# Substitutions in a nanobody directed at a Streptomyces STAS domain

The target is a STAS domain-containing protein from Streptomyces, and the sequence used may represent one domain of it. The binding site is a largely helical surface that combines basic side chains with nonpolar ones. The binder is a nanobody of 124 residues, numbered sequentially rather than by an antibody scheme.

Target sequence: MVPSGGHSYEHVSDQVTVVTVVGDVDVYTAPYLRELLVELVNHGRVYLVLDMTTVDYLDSTGFGVVVSGLKRVRAHDGRMALVVPDERIRKIFRTTGLIKVFHLFDTVEPAVEFLGREASGVHG

Starting nanobody: QVQLVESGGGLVQAGDSLRVSCAGSGFTFSSSVLGWFRQAPGKEREFVASIYSDGSTNYADSVRGRFTISRDNAESMMYLQMNSLKPEDTAVYYCAADPLPVDDEELKDFYFYWGQGTQVTVSS

Predicted structure:
Amino acid sequence: MVPSGGHSYEHVSDQVTVVTVVGDVDVYTAPYLRELLVELVNHGRVYLVLDMTTVDYLDSTGFGVVVSGLKRVRAHDGRMALVVPDERIRKIFRTTGLIKVFHLFDTVEPAVEFLGREASGVHG
Amino acid sequence: QVQLVESGGGLVQAGDSLRVSCAGSGFTFSSSVLGWFRQAPGKEREFVASIYSDGSTNYADSVRGRFTISRDNAESMMYLQMNSLKPEDTAVYYCAADPLPVDDEELKDFYFYWGQGTQVTVSS
């Protein structure tokens, strides 16, 4: 686990990385998350679980960083899964019409398993 | 369900005009950045034109002055008017939509949703 502006990550397999998002993600904190995601992709980590279990608040700037991260991994033929058990936060992703591109999970373990299958090409 | 469906492709002569259309559903059309891309056989897909929610537009140099992108948010339709067509314009034309645009130059050509494409063939 390597801290970066309060956020951290752990490479849980050869292909999958879990990013733990800490605190609110808003105009003041979103740049740190953006920088972490950019660095991970630049180092070839393109199967990312974004663990938002403890996130209490996500404004439009914070949501924009999550979207940018998703776009960046997709541009490098990767995938992002989101762990968002909080229904208030989950609804933000549901109402954008992007539900099919955001893979939402309640816990980390199924998200990691999903991305492991995506990275190996075993999905429909 | 998100859908983008192109129509209006066909075979025309050089110098002719053709209008292709894209119908969008299942996402917030009016706030999306919309785009046209094209792919000729054996070539990479390339940007043609985009239109932002505020009506501002961008064009590839190869089509500027000949092609006009427009949108009808009430009908969830996007159009590409193609005038003075050349054999070099022969391609499959794809509509694309980005319902969550971000200010990131590296991601400006990334779109979440894509249509199946419509063939435009310009004979000499």

The starting nanobody engages the site through its third complementarity-determining region (CDR3). Each mutant is built on, and compared with, the best design so far, called the working design. All structures and binding outcomes here are computed estimates, and none has been measured.

## Tyrosines in place of Val102 and Leu107

With these two CDR3 tyrosines, the nanobody is predicted to bind far more weakly. Val102 only grazes the target helix spanning Gly64 to Lys71, while Leu107 rests against its Ser68, Lys71 and Arg72. The mutant cannot be docked reliably, perhaps because one or both rings are too bulky. The starting design is retained.

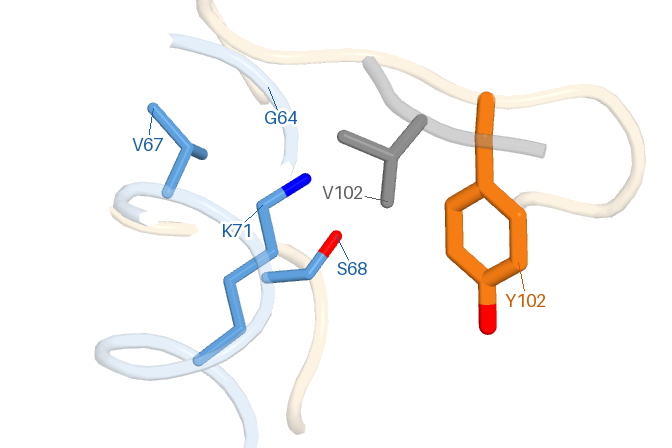
Tyrosine in place of Val102, laid onto the earlier pose beside target Gly64, Val67, Ser68 and Lys71, with the old side chain gray, the new orange and the target blue. The close-ups each come from a single predicted structure, whose polar contacts are dashed; the text counts only contacts that most of the models share.

## Asparagine in place of Phe27

Asparagine at this CDR1 position is predicted to tighten binding. Phe27 has no persistent target contact, and Asn27 merely brushes the target's loop residue Gly97, which hardly explains the gain. The mutant becomes the working design.

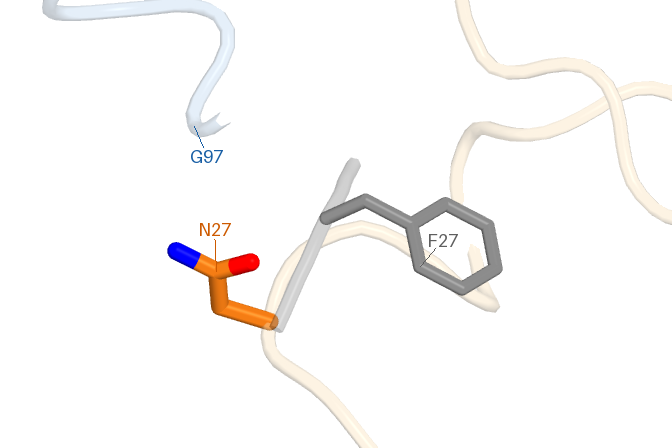
Asparagine in place of Phe27, with target Gly97.

## Tryptophan in place of Leu100

The tryptophan mutant is predicted to bind more tightly and is carried forward. In CDR3, Leu100 lies against target Phe63, Val67, Leu98 and Phe102. Trp100 keeps the backbone hydrogen bond to target Lys71, but covers Gly97, Leu98 and Val101 and adds a hydrogen bond to the Thr96 backbone. The indole's broad face and NH donor plausibly outweigh the contacts that the binder's Pro99 and Tyr113 lose with target Leu98.

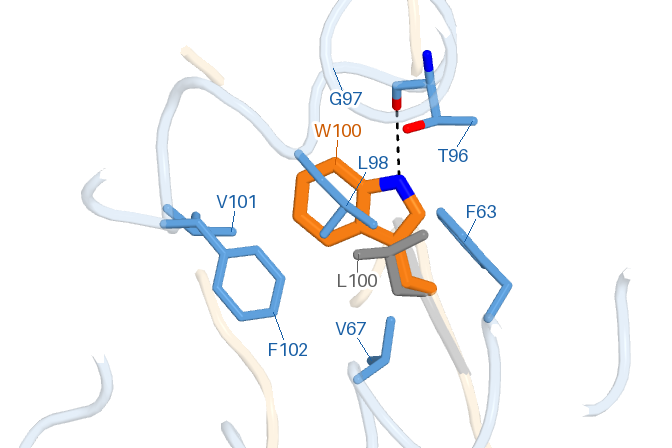
Tryptophan in place of Leu100, with target Phe63, Val67, Thr96, Gly97, Leu98, Val101 and Phe102.

## Glycine in place of Asp109

Glycine here weakens predicted binding, and the mutant is set aside. Neither residue contacts the target consistently, so any cause is probably indirect, such as greater CDR3 flexibility.

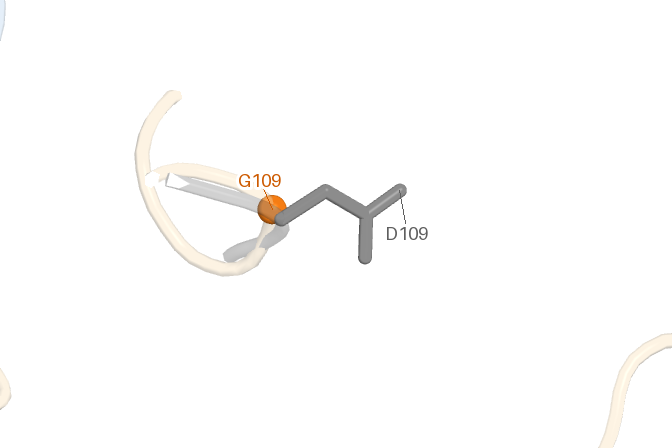
Glycine in place of Asp109, with no target residue near enough to draw.

## Valine in place of Leu107 and glycine in place of Asp109

Together, these substitutions are predicted to give tighter binding, and both are kept. Val107 meets the same target residues as leucine (Ser68, Lys71 and Arg72), and Gly109 remains off the interface. Nearby, the binder's Val102 gains contact with target Gly64, Asp104 reaches Ser68, and Glu106 adds a salt bridge to Arg34. Since glycine alone is unfavorable, valine appears responsible, at least alongside Gly109. Its shorter side chain may let the loop settle closer to the helix.

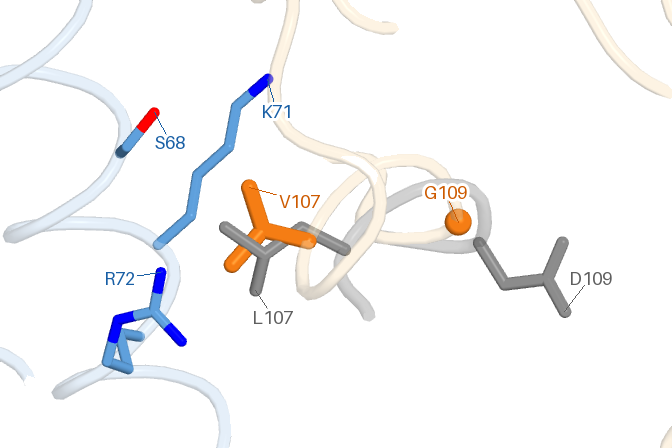
Valine in place of Leu107 and glycine in place of Asp109, with target Ser68, Lys71 and Arg72.

## Threonine in place of Val102 and phenylalanine in place of Tyr113

This double mutant is predicted to bind more tightly and becomes the working design. Threonine, similar in shape to valine, preserves contact with target Gly64 and Val67 while adding a hydrogen bond to Ser68. At the end of CDR3, Phe113 rests against target Val101, which tyrosine only skims. The binder's Gln1 also reaches target Lys100. Either substitution could account for the gain.

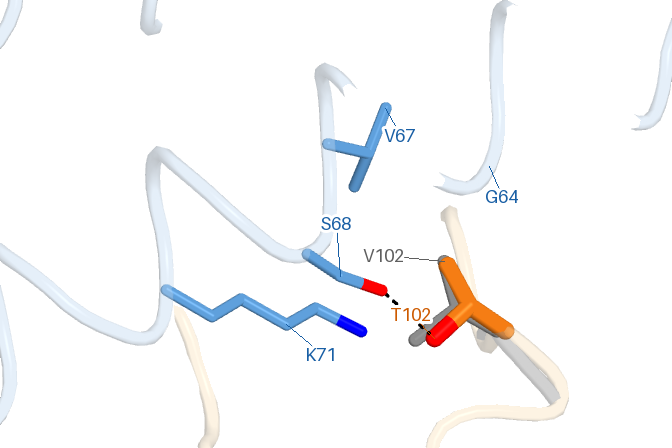
Threonine in place of Val102, with target Gly64, Val67, Ser68 and Lys71.

## Aspartate in place of Thr102 and threonine in place of Val107

The pair is predicted to bind far more weakly and is rejected. Thr102 and Val107 both sit against the helix around target Ser68, whereas the mutant has no dependable binding mode. Burying a charge beside target Val67, or a hydroxyl against the hydrocarbon stems of Lys71 and Arg72, could each be costly.

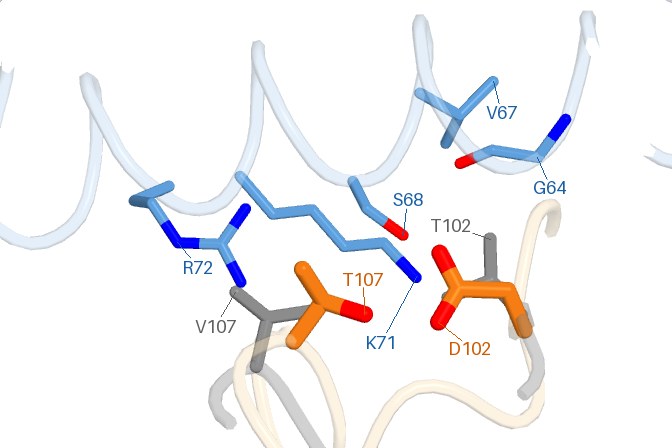
Aspartate in place of Thr102 and threonine in place of Val107, laid onto the earlier pose with target Gly64, Val67, Ser68, Lys71 and Arg72.

## Phenylalanine in place of Asn27, asparagine in place of Asp54 and serine in place of Lys108

Tighter binding is predicted for these substitutions in CDR1, CDR2 and CDR3, and all three are adopted. None of the positions holds a stable target contact before or after. Target Lys100 exchanges its contact with the binder's Gln1 for a backbone hydrogen bond with Gly26, but no single substitution can be credited. The return of Phe27 suggests that asparagine there is not essential.

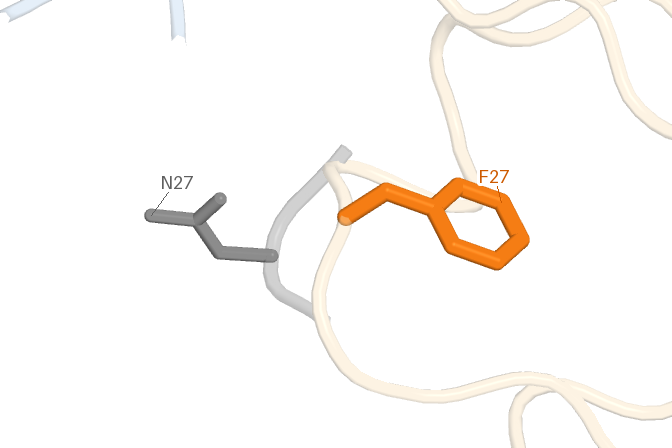
Phenylalanine in place of Asn27, with the old binder laid onto the new pose and no target residue within drawing range.

## Tyrosine in place of Trp100, glutamine in place of Glu106 and tryptophan in place of Phe110

This triple mutant is predicted to bind much more weakly and is discarded. It alters the indole that bonds to target Thr96, the carboxylate paired with Arg34 and Arg72, and the ring lying along Lys71, Arg74 and Ala75. No reliable complex emerges, so lost charge and altered ring shapes cannot be separated as causes.

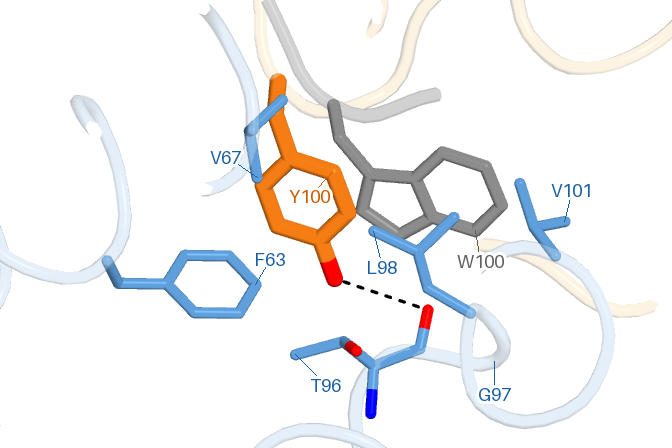
Tyrosine in place of Trp100, with target Phe63, Val67, Thr96, Gly97, Leu98 and Val101.

## Tyrosine in place of Asp98, alanine in place of Glu106 and tyrosine in place of Phe112

Predicted binding is far weaker with these three CDR3 substitutions, which are not kept. They remove the carboxylates that pair with target Lys71, Arg34 and Arg72, and add a hydroxyl to the ring contacting Leu70, Lys71 and Val101. Any of these could explain why the mutant lacks a credible docked position.

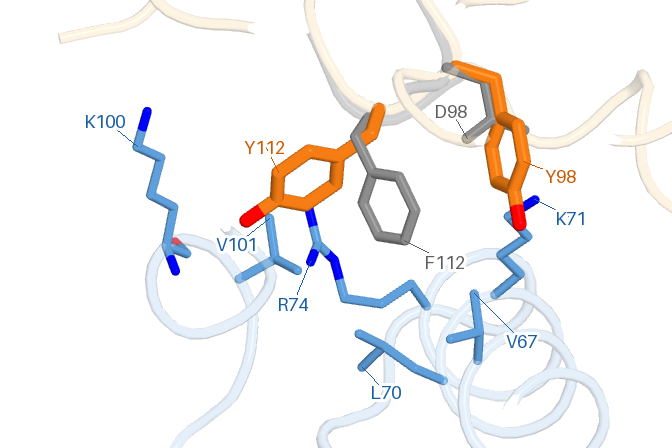
Tyrosines in place of Phe112 and Asp98, laid onto the earlier pose with target Val67, Leu70, Lys71, Arg74, Lys100 and Val101.

## Leucine in place of Thr102

Leucine at this position is predicted to bind far more weakly, so threonine stays. Leu102 touches target Val67, Ser68 and Lys71 but loses the Gly64 contact and the Ser68 hydrogen bond. The binder's Asp104 and Val107 also leave Ser68, and Glu106 loses Arg34. Because valine is accommodated here without a hydroxyl, the longer side chain probably props the loop away from the helix.

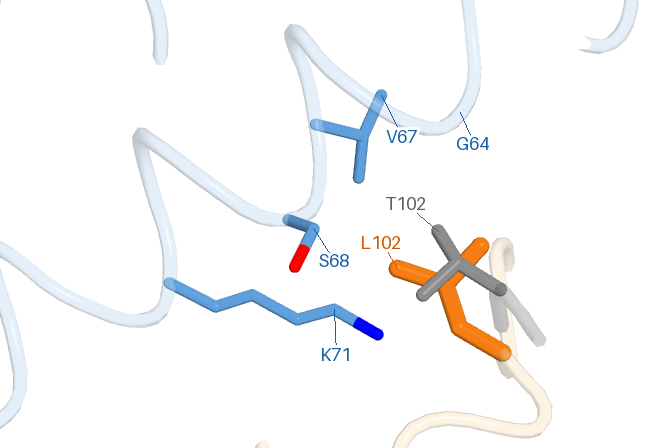
Leucine in place of Thr102, with target Gly64, Val67, Ser68 and Lys71.

## Glutamate in place of Val107

The glutamate mutant is predicted to bind much more weakly and is dropped. Although valine lies beside target Lys71 and Arg72, Glu107 makes no lasting contact. The nanobody shifts: Phe112 gains target Val67 and Leu98, but Trp100 loses Thr96 and Gly97, and Gly26 loses Lys100. Position 107 seems to need nonpolar contact with the stems of the basic residues more than an opposing charge.

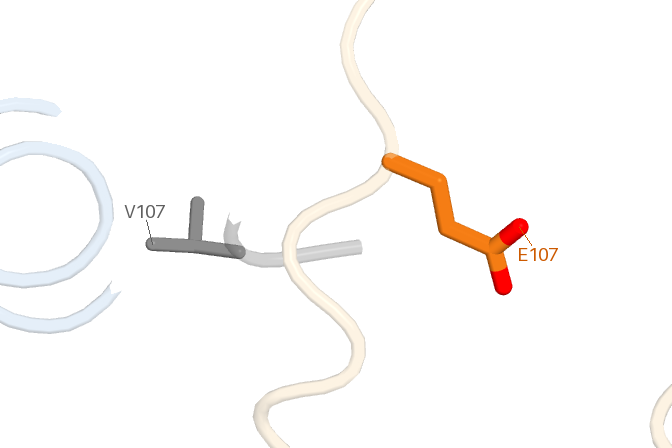
Glutamate in place of Val107, with the old binder laid onto the new pose and no target residue close enough to show.

## Leucine in place of Trp100

Restoring leucine is predicted to weaken binding greatly, and tryptophan is retained. Leu100 keeps the backbone bond to target Lys71 and contacts Val67, Leu98 and Phe102, but gives up Thr96, Gly97 and Val101. The binder's Gly26 also loses its bond to target Lys100. Hydrophobicity alone apparently cannot replace the indole's reach and hydrogen bond.

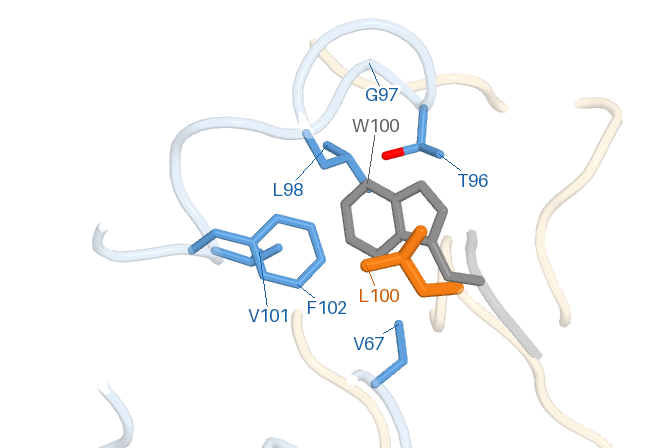
Leucine in place of Trp100, with target Val67, Thr96, Gly97, Leu98, Val101 and Phe102.

## Tyrosine in place of Phe110

With tyrosine here, predicted binding is essentially unchanged, and the working design stands. Both rings lie along target Lys71, Arg74 and Ala75, so the hydroxyl appears tolerated without adding anything.

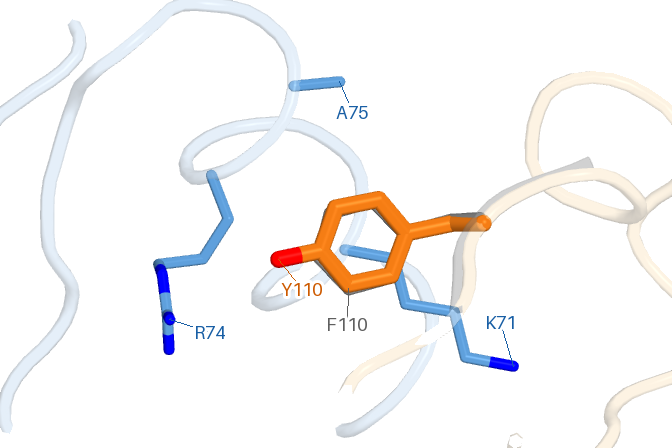
Tyrosine in place of Phe110, with target Lys71, Arg74 and Ala75.

## Serine in place of Asp98

The serine mutant is predicted to bind far more weakly and is rejected. Asp98 forms a salt bridge with target Lys71, which neutral serine cannot make, and no trustworthy complex is obtained. The bridge may secure a lysine around which much of CDR3 gathers.

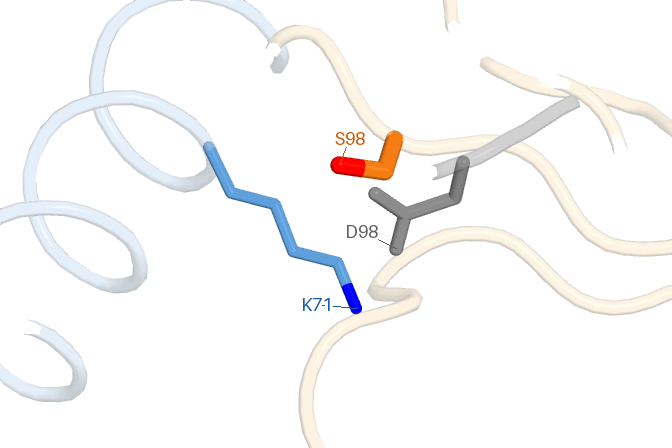
Serine in place of Asp98, with target Lys71.

## Glutamine in place of Phe112

Glutamine leads to much weaker predicted binding and is not adopted. Phe112 lies against target Leu70, Lys71 and Val101, whereas Gln112 holds no consistent contact and the nanobody docks differently. A polar amide is probably a poor match for this largely nonpolar patch.

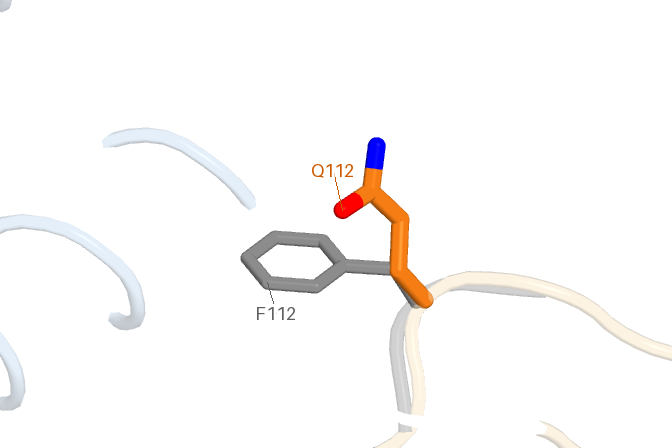
Glutamine in place of Phe112, with the old binder laid onto the new pose and no target residue near enough to include.

## The final design and the preferences of the site

The best design overall is the working design, which differs from the start by Asn54, Trp100, Thr102, Val107, Ser108, Gly109 and Phe113. It is predicted to bind far more tightly than the starting nanobody, through a confidently modelled interface.

Final nanobody: QVQLVESGGGLVQAGDSLRVSCAGSGFTFSSSVLGWFRQAPGKEREFVASIYSNGSTNYADSVRGRFTISRDNAESMMYLQMNSLKPEDTAVYYCAADPWPTDDEEVSGFYFFWGQGTQVTVSS

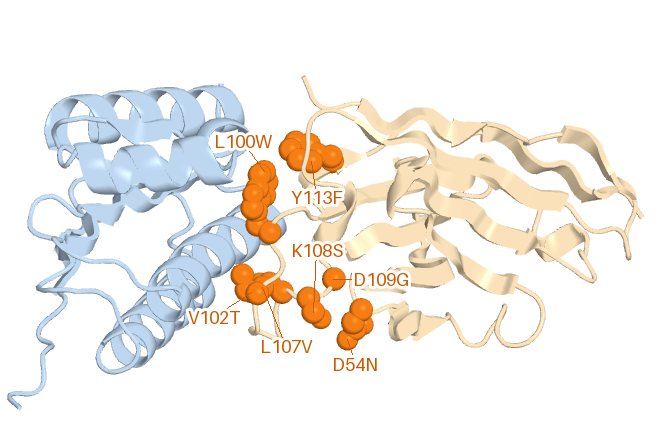
The final complex, with the target pale blue, the binder pale orange and side chains that differ from the start as orange spheres.

The predictions favor a CDR3 that combines acidic, aromatic and compact side chains. Asp98 pairs with target Lys71, while Asp104 and Glu106 pair with Arg34 and Arg72, although only Asp98 is tested in isolation. Position 100 favors tryptophan, reaching target Thr96 to Val101. Position 112 favors phenylalanine against target Leu70 and Val101, with Phe113 alongside, and position 110 accepts phenylalanine or tyrosine. Against the helix at target Ser68, small branched residues fare best: threonine or valine at 102, and valine at 107.

The predictions argue against a longer side chain at 102, a negative charge at 107, leucine at 100, a polar amide at 112 and loss of the carboxylate at 98.